Mutating a minibinder against a PRC-barrel protein

The target is a PRC-barrel domain-containing protein, and the sequence used here may be just one domain of it. The binding site spans several strands and nearby loops, along with the start of the chain, and mixes nonpolar, polar and charged side chains.

Target sequence: MRTCRELEGQTIYTDELSHSLGAIKDICFLAGGSCGGYVLDGKKKDCAFIPFSAGDKLTDKGLYVSCQKGIEIDTSAPSFFFSKLKKKMIRTPDGETLGVLEDVYFCINSGTIVAYELSDGFFTELSGIRKQLHAAGTLMDVQKEALVLNRT

The starting binder is a helical minibinder of 93 residues: GREEKRRLTERYVARLREAEPDQMFEVFFEATNEITATVTDPAIRQEQRGLSRRSLHEAMRVEREGGGEAALREARRLLVAAVERVGEIALRD

A model of the two together, with the target as the first chain:
């Protein structure tokens, strides 16, 4: 299991001879609640993205992937980026503040999101959280300062 | 009261000991959230959050580095110990 904050700034290497592909600037999550891949810092848009793979290996040195180069980010798929959602205030439907989104925990083998870390604790399987994060991160309300969670 | 907090902790410890390996972290997150929710003192909640985070990251490291059943057993032991400590800390509220 890994977190977005553990991966930010980590170097991505090819699994051959430790060739660096660059540093992780951002993490992409798909609408279904799984990791889509990594955004490379300082790369052109057509080579800035490393797709998630279950075979990727995180070490003390960084993340080892099987691909040899970055690709273009697929903007046609529903997705959200950790950088656009971190520091967002999270509220209940009745307006109570839960805290700021600090991290996302996901399985490195499947990419499945396991928990969201807020300033007040960990939240799992909150019925609305994935839908609201996608809405805030993709199309619906990038101008809002807060997300509203549905409790299960 | 105190007895209700103890029973809550014991229930989550039992669930965590019996959880499937692919569910033990989710049970841990639920346990620490529900036990911490019984606490009103912000300083005690912050102590619980710090302990939970540190223990979680150690268990994650053990699982990742070890691989296999022995690593999963050790990671579970760390998570169970953390839930027990979070429950003990809750009694100081």
């Amino acid at each position: 299991m890994r977190t977005c904050r553990e991966l930010e700034g980590q170097t991505i290497y090819t699994d051959e001879l430790s060739h660096s592909l660059g540093a992780i600037k951002d993490i992409c999550f798909l609408a279904g609640g799984s990791c889509g891949g990594y955004v490379l810092d300082g790369k052109k848009k057509d080579c800035a993205f490393i797709p998630f793979s279950a075979g990727d290996k995180l070490t003390d040195k960084g993340l080892y992937v099987s691909c040899q180069k970055g690709i273009e980010i697929d903007t046609s798929a529903p997705s959200f980026f950790f950088s656009k959602l971190k520091k967002k205030m999270i509220r209940t439907p009745d307006g109570e503040t839960l805290g700021v989104l600090e991290d996302v925990y996901f399985c490195i083998n499947s990419g499945t999101i396991v928990a969201y870390e807020l300033s007040d604790g960990f939240f799992t399987e909150l019925s609305g959280i994935r839908k609201q994060l996608h809405a805030a991160g993709t199309l619906m309300d990038v101008q809002k300062e807060a997300l509203v969670l549905n409790r299960t | 009261g105190r007895e209700e907090k103890r029973r809550l902790t014991e229930r989550y410890v039992a669930r965590l000991r019996e959880a499937e390996p692919d569910q033990m972290f989710e049970v841990f997150f639920e346990a620490t959230n529900e036990i911490t929710a019984t606490v009103t003192d912000p300083a005690i909640r912050q102590e619980q959050r710090g302990l939970s985070r540190r223990s979680l990251h150690e268990a994650m490291r053990v699982e990742r580095e070890g691989g296999g059943e022995a690593a999963l057993r050790e990671a579970r032991r760390l998570l169970v110990a953390a839930v027990e400590r979070v429950g003990e800390i809750a009694l100081r509220d």

All structures here are predicted, and each outcome comes from comparing computed interfaces, with nothing measured in a lab.

The binder meets the target with helices 2 and 3. At the start, its F29 lies among target M1, Y105, V114, A115, F122 and T124, while its N33 hydrogen bonds to the backbone of target F122. Each round mutates the parent, meaning the best binder so far.

Round 1 tries H57N+R64E, both in helix 3. Binder H57 rests against target Y105 and hydrogen bonds to it, and binder R64 touches target R2, another positive residue. The modelled interaction gets much weaker, and the binder cannot be placed reliably. Reversing the charge beside R2 looks helpful on paper, so losing the histidine contact may be the problem, though the two effects cannot be separated.

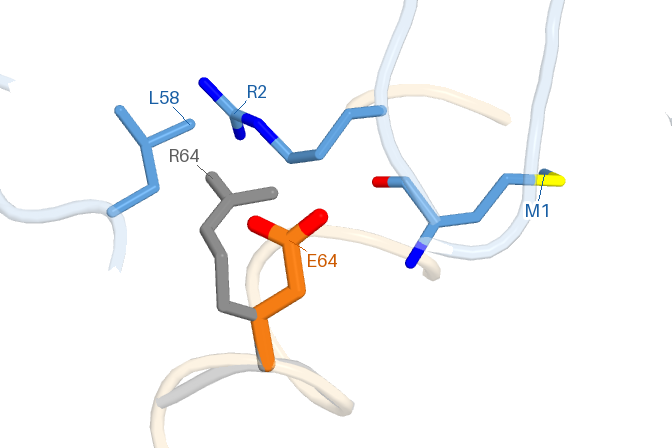
R64E laid onto the parent's pose near target M1, R2 and L58, with the old side chain gray, the new one orange and target residues blue. Here and below, any dashes link polar atoms that lie close in one sampled model; the text counts only contacts that most of the models share.

Round 2 is Q46A+L72T, in helices 3 and 4. Neither original residue makes lasting contact with the target. The modelled interaction becomes much stronger, and this design takes over as parent. Binder A46 now touches target I129, while binder T72 stays out of the interface. The pose also shifts: binder E26 gains a hydrogen bond to target H134, binder F29 trades target F122 and T124 for Q132, and binder N33 lets go of the F122 backbone. A small nonpolar side chain may let helix 3 settle against the isoleucine, but L72T could contribute indirectly.

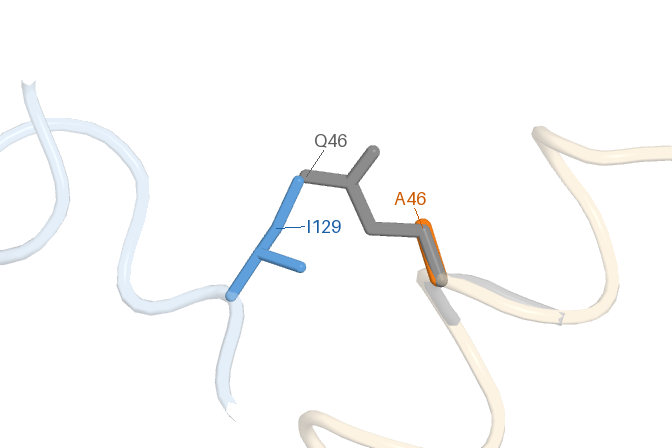
Q46A beside target I129, with the old binder laid onto the new pose.

Round 3 makes D22F+F29G in helix 2. Binder D22 only grazes target C107 and N109, whereas binder F29 nestles among target Y105, V114, A115, Q132 and H134. The result is a far weaker modelled interaction, with no dependable pose. Glycine has no side chain to fill the space the ring leaves, which probably costs more than a phenylalanine at the rim can repay.

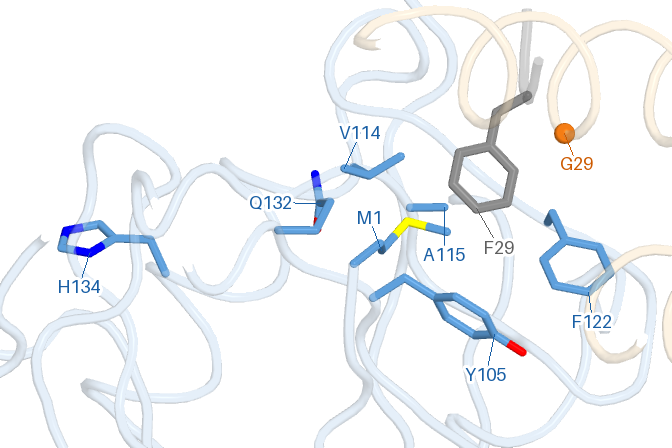
F29G among target residues including Y105, V114, A115, Q132 and H134.

In round 4, R53N+H57E, the binder's R53 starts out in a salt bridge with target E117 and against target R130 and Q132. Its H57 is bonded to target Y105. The modelled interaction weakens sharply and the binder's position becomes uncertain. Asparagine is short and neutral, and glutamate has no ring to lay against tyrosine, so two neighboring anchors are probably lost together.

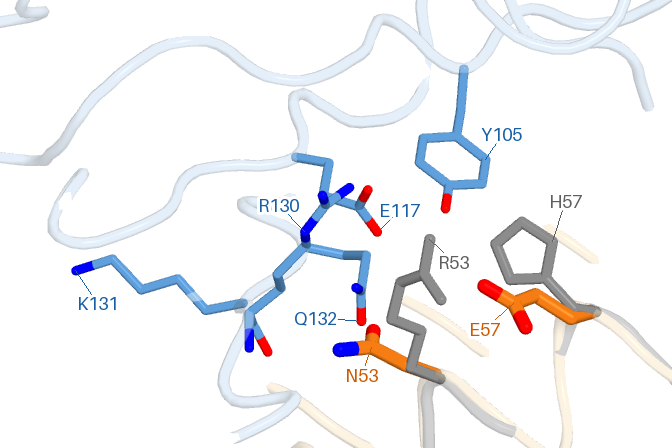
R53N+H57E laid onto the parent's pose near target Y105, E117, R130 and Q132.

Round 5 combines R49E+R53W. Binder R49 lies against the similarly charged target K131, one helical turn from where binder R53 pairs with target E117. Here the modelled interaction is much weaker, and no clear pose emerges. Glutamate might attract the lysine, but that apparently cannot offset putting a rigid, uncharged tryptophan in place of the salt bridge.

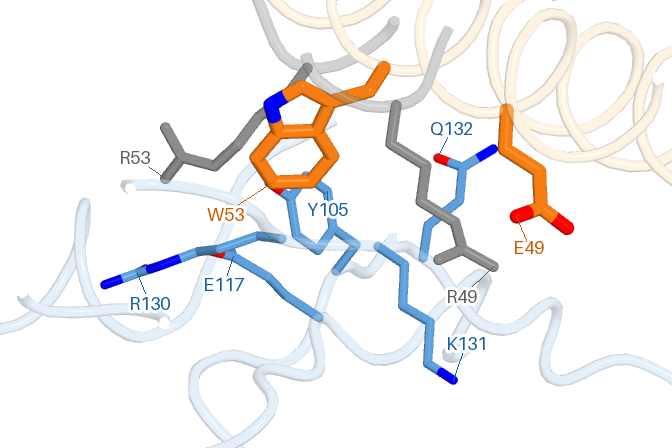
R49E+R53W with target Y105, E117, R130, K131 and Q132.

Round 6 brings E26N+R53Y+M60N. Binder E26 touches target V114 and bonds to H134, binder R53 pairs with target E117, and binder M60 leans on target M1 and Y105. The modelled interaction loses a great deal of strength, leaving no trustworthy pose. A hydrogen bond, a charge pair and a nonpolar contact are all at risk, and any of them could be responsible.

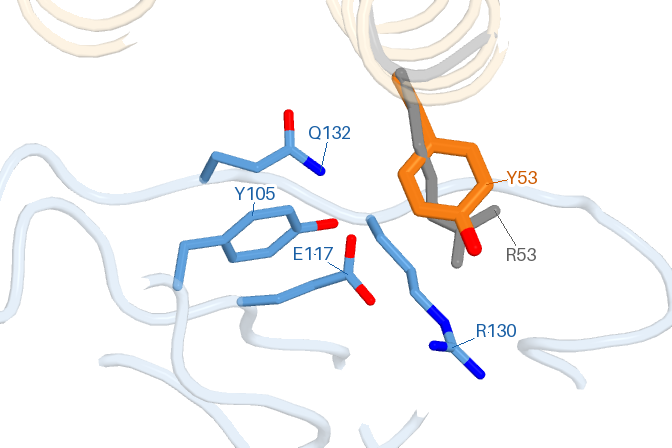
R53Y laid onto the parent's pose near target Y105, E117, R130 and Q132.

Round 7, D22A+R53I, replaces the binder aspartate that brushes target C107 and N109 and the arginine paired with target E117. The modelled interaction gets weaker. Binder A22 makes no regular contact, and binder I53 touches target E117 and F122 but cannot form a salt bridge. The pose slips toward the starting arrangement, with binder F29 back on target F122 and T124 and binder E26 parted from target H134. The charge pair may therefore help hold the parent's orientation.

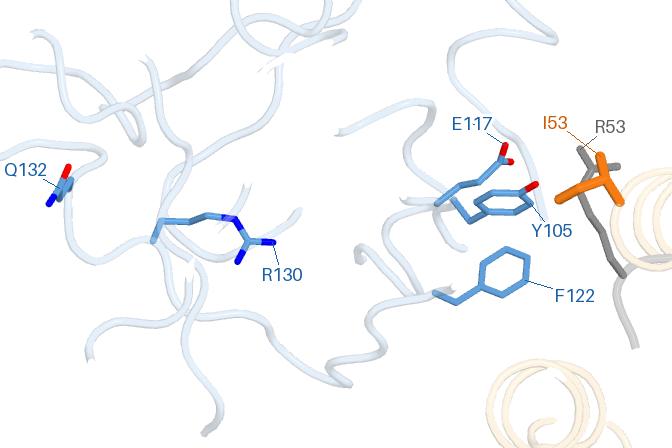
R53I with target Y105, E117, F122, R130 and Q132.

Round 8 tests D22I+H57E, changing the same rim aspartate and the binder histidine that bonds to target Y105. A much weaker modelled interaction follows. Neither new side chain keeps hold of the target, and the pose shifts, again separating binder E26 from target H134. Since binder D22 made so little contact, losing the histidine is the likelier cause.

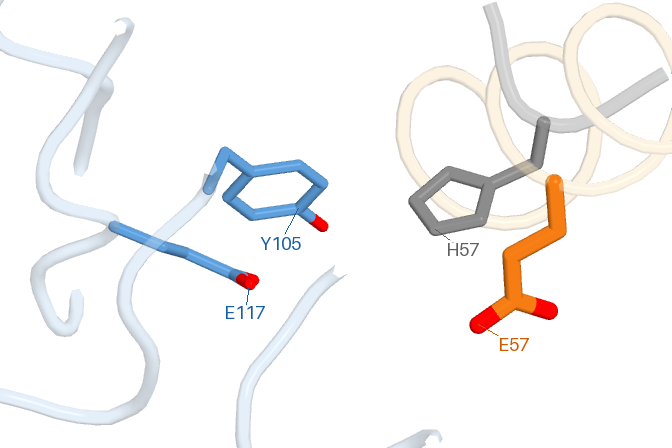
H57E with target Y105 and E117.

Round 9 is E26F+R49Y+H57L. In the parent, binder E26 and H57 hydrogen bond to target H134 and Y105 respectively, and binder R49 touches target K131. The modelled interaction comes out far weaker, without a settled pose. Neither phenylalanine nor leucine can make those side-chain hydrogen bonds, which may explain the loss and could hide any effect of the new tyrosine.

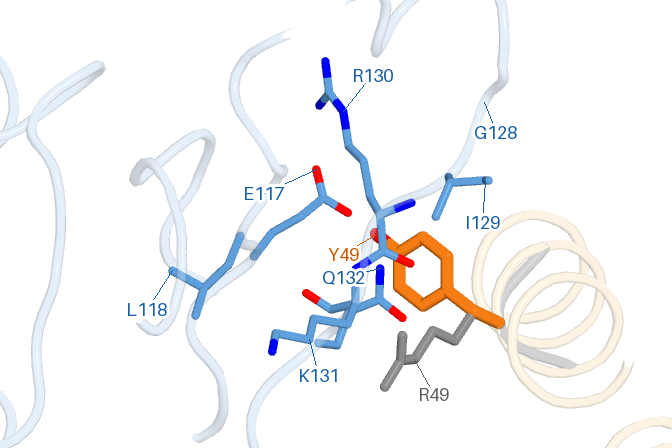
R49Y laid onto the parent's pose near target I129, R130, K131 and Q132.

Round 10 is E30A+R49W+L56P. Binder E30 touches target H134, binder R49 sits against target K131, and binder L56 rests on target Y105. The modelled interaction gets stronger, and all three mutations pass into the new parent. Binder A30 keeps the H134 contact, W49 lies across target I129 and K131, and binder P56 just brushes target M1. Elsewhere, binder R53 gains a backbone hydrogen bond with target Q132, and binder M60 exchanges target Y105 for T3. Tryptophan plausibly helps by replacing a repulsive charge with a broad nonpolar face. Proline usually strains a helix, however, and its own effect here is unknown.

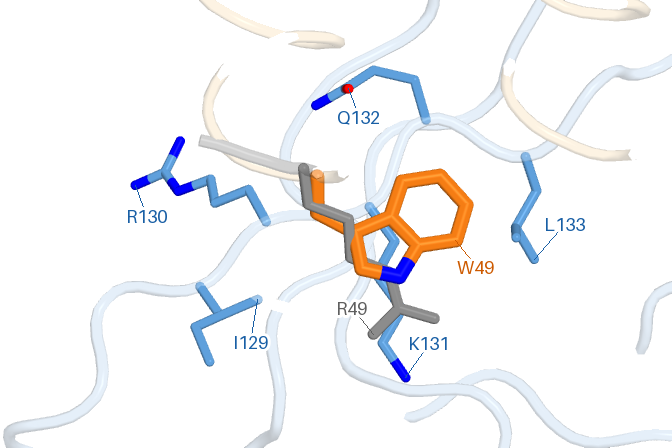
R49W beside target I129, R130, K131, Q132 and L133.

Round 11 makes E18R+V39T, in helix 1 and a loop, where neither binder residue regularly meets the target. The modelled interaction is essentially unchanged, so the parent stays. The new side chains also remain outside the interface, probably why even a charge reversal matters little.

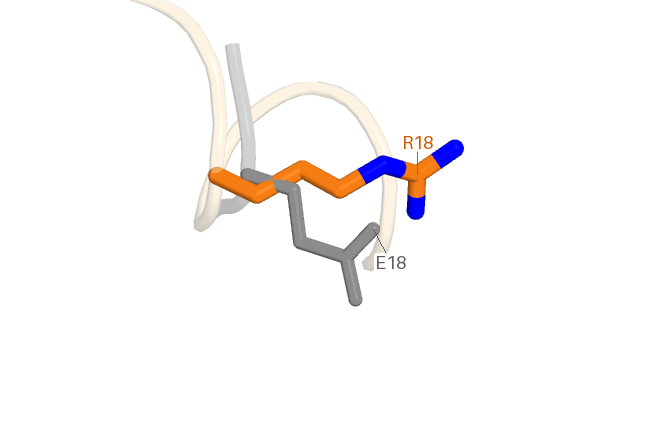
E18R, with no target residue near enough to draw.

Round 12 tries A30G+R53D. Binder A30 touches target H134, and binder R53 contacts target E117, R130 and Q132. The modelled interaction weakens. Binder D53 hydrogen bonds to target Q132 but puts a negative charge near E117. Binder G30 hardly reaches target H134, and binder A46 and W49 both lose target I129. Turning a salt bridge into a repulsion is a likely cause, and glycine may also loosen helix 2.

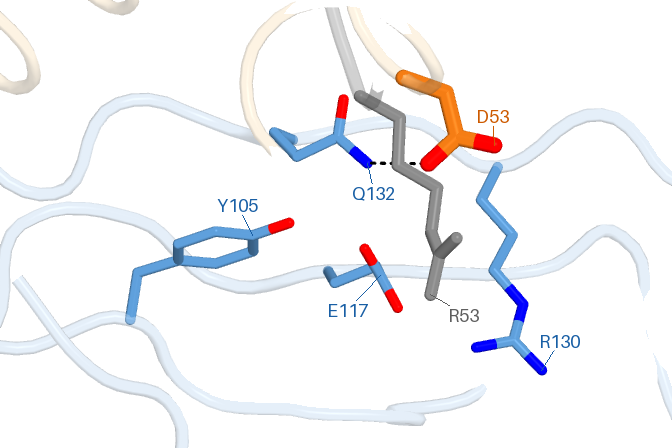
R53D with target Y105, E117, R130 and Q132.

Round 13, Y12L+E18R+T32V, alters positions in helices 1 and 2 that have no consistent contact with the target. This gives a weaker modelled interaction. The replacements stay clear of the target too, and binder S52 even gains a hydrogen bond to target Q132. The contacts do not explain this result.

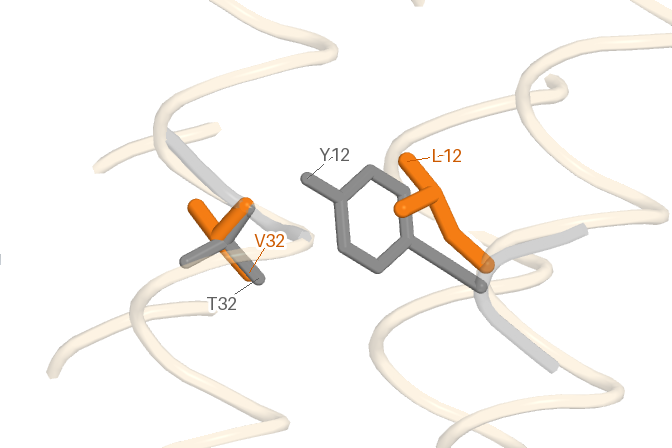
Y12L+T32V, with no target residue near enough to draw.

Round 14 pairs G67S+I89L, in a loop and helix 4, both off the interface. The modelled interaction holds about level, and the parent is kept. Neither replacement engages the target, and both seem mild enough for the fold to absorb.

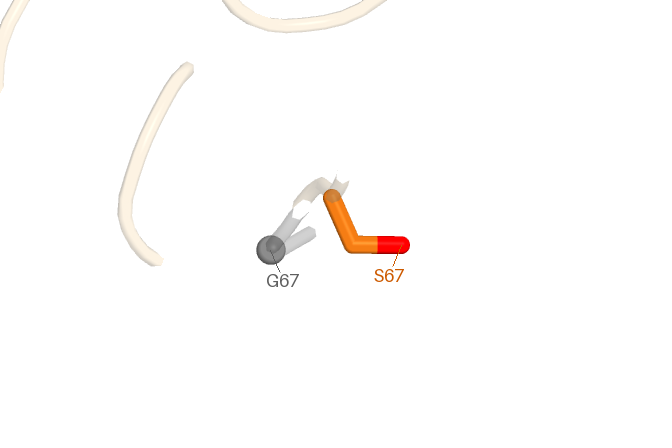
G67S, with no target residue within drawing range.

Round 15 is E26D+R64G. Binder E26 touches target V114 and bonds to H134, while binder R64 forms a salt bridge with target E6 in this parent. The modelled interaction becomes much weaker, and the pose is no longer reliable. Aspartate keeps the charge but may be too short to reach the histidine, and glycine cannot make the salt bridge. Either loss could matter.

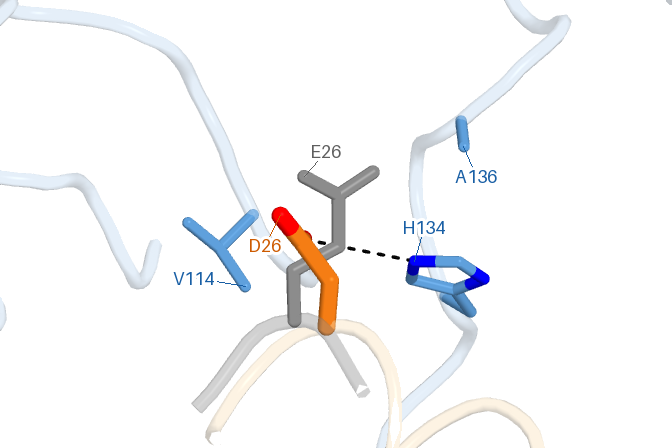
E26D with target V114, H134 and A136.

The best design is the one from round 10, carrying E30A+Q46A+R49W+L56P+L72T. Its interface is confidently predicted, and its modelled interaction is much stronger than the starting binder's.

Final sequence: GREEKRRLTERYVARLREAEPDQMFEVFFAATNEITATVTDPAIRAEQWGLSRRSPHEAMRVEREGGGEAATREARRLLVAAVERVGEIALRD

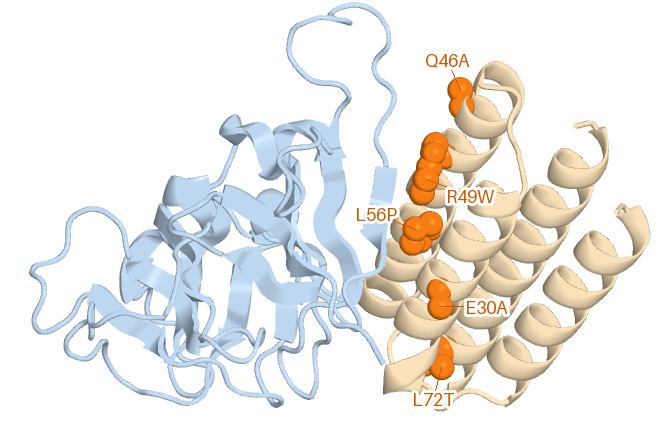
The whole final complex, with the target pale blue, the binder pale orange and side chains that differ from the start as orange spheres.

Against this target, the predictions favor an aromatic center surrounded by well-matched polar contacts. On helix 2, that means binder F29 against target Y105, V114 and A115, with binder E26 reaching target H134 and binder N33 bonding to the nearby target backbone. On helix 3, they favor a histidine at 57 for target Y105, arginines at 53 and 64 for target E117 and E6, and a methionine at 60 against target M1 and T3. Beside target I129 and K131, a small residue at binder position 46 and a large aromatic at 49 appear to fit well.

The predictions disfavor stripping the ring from binder position 29, removing the positive charge at 53 or 64, and replacing the hydrogen-bonding side chains at 26 and 57. Because every round changes several residues at once, these preferences are inferred from the contacts and from patterns across rounds.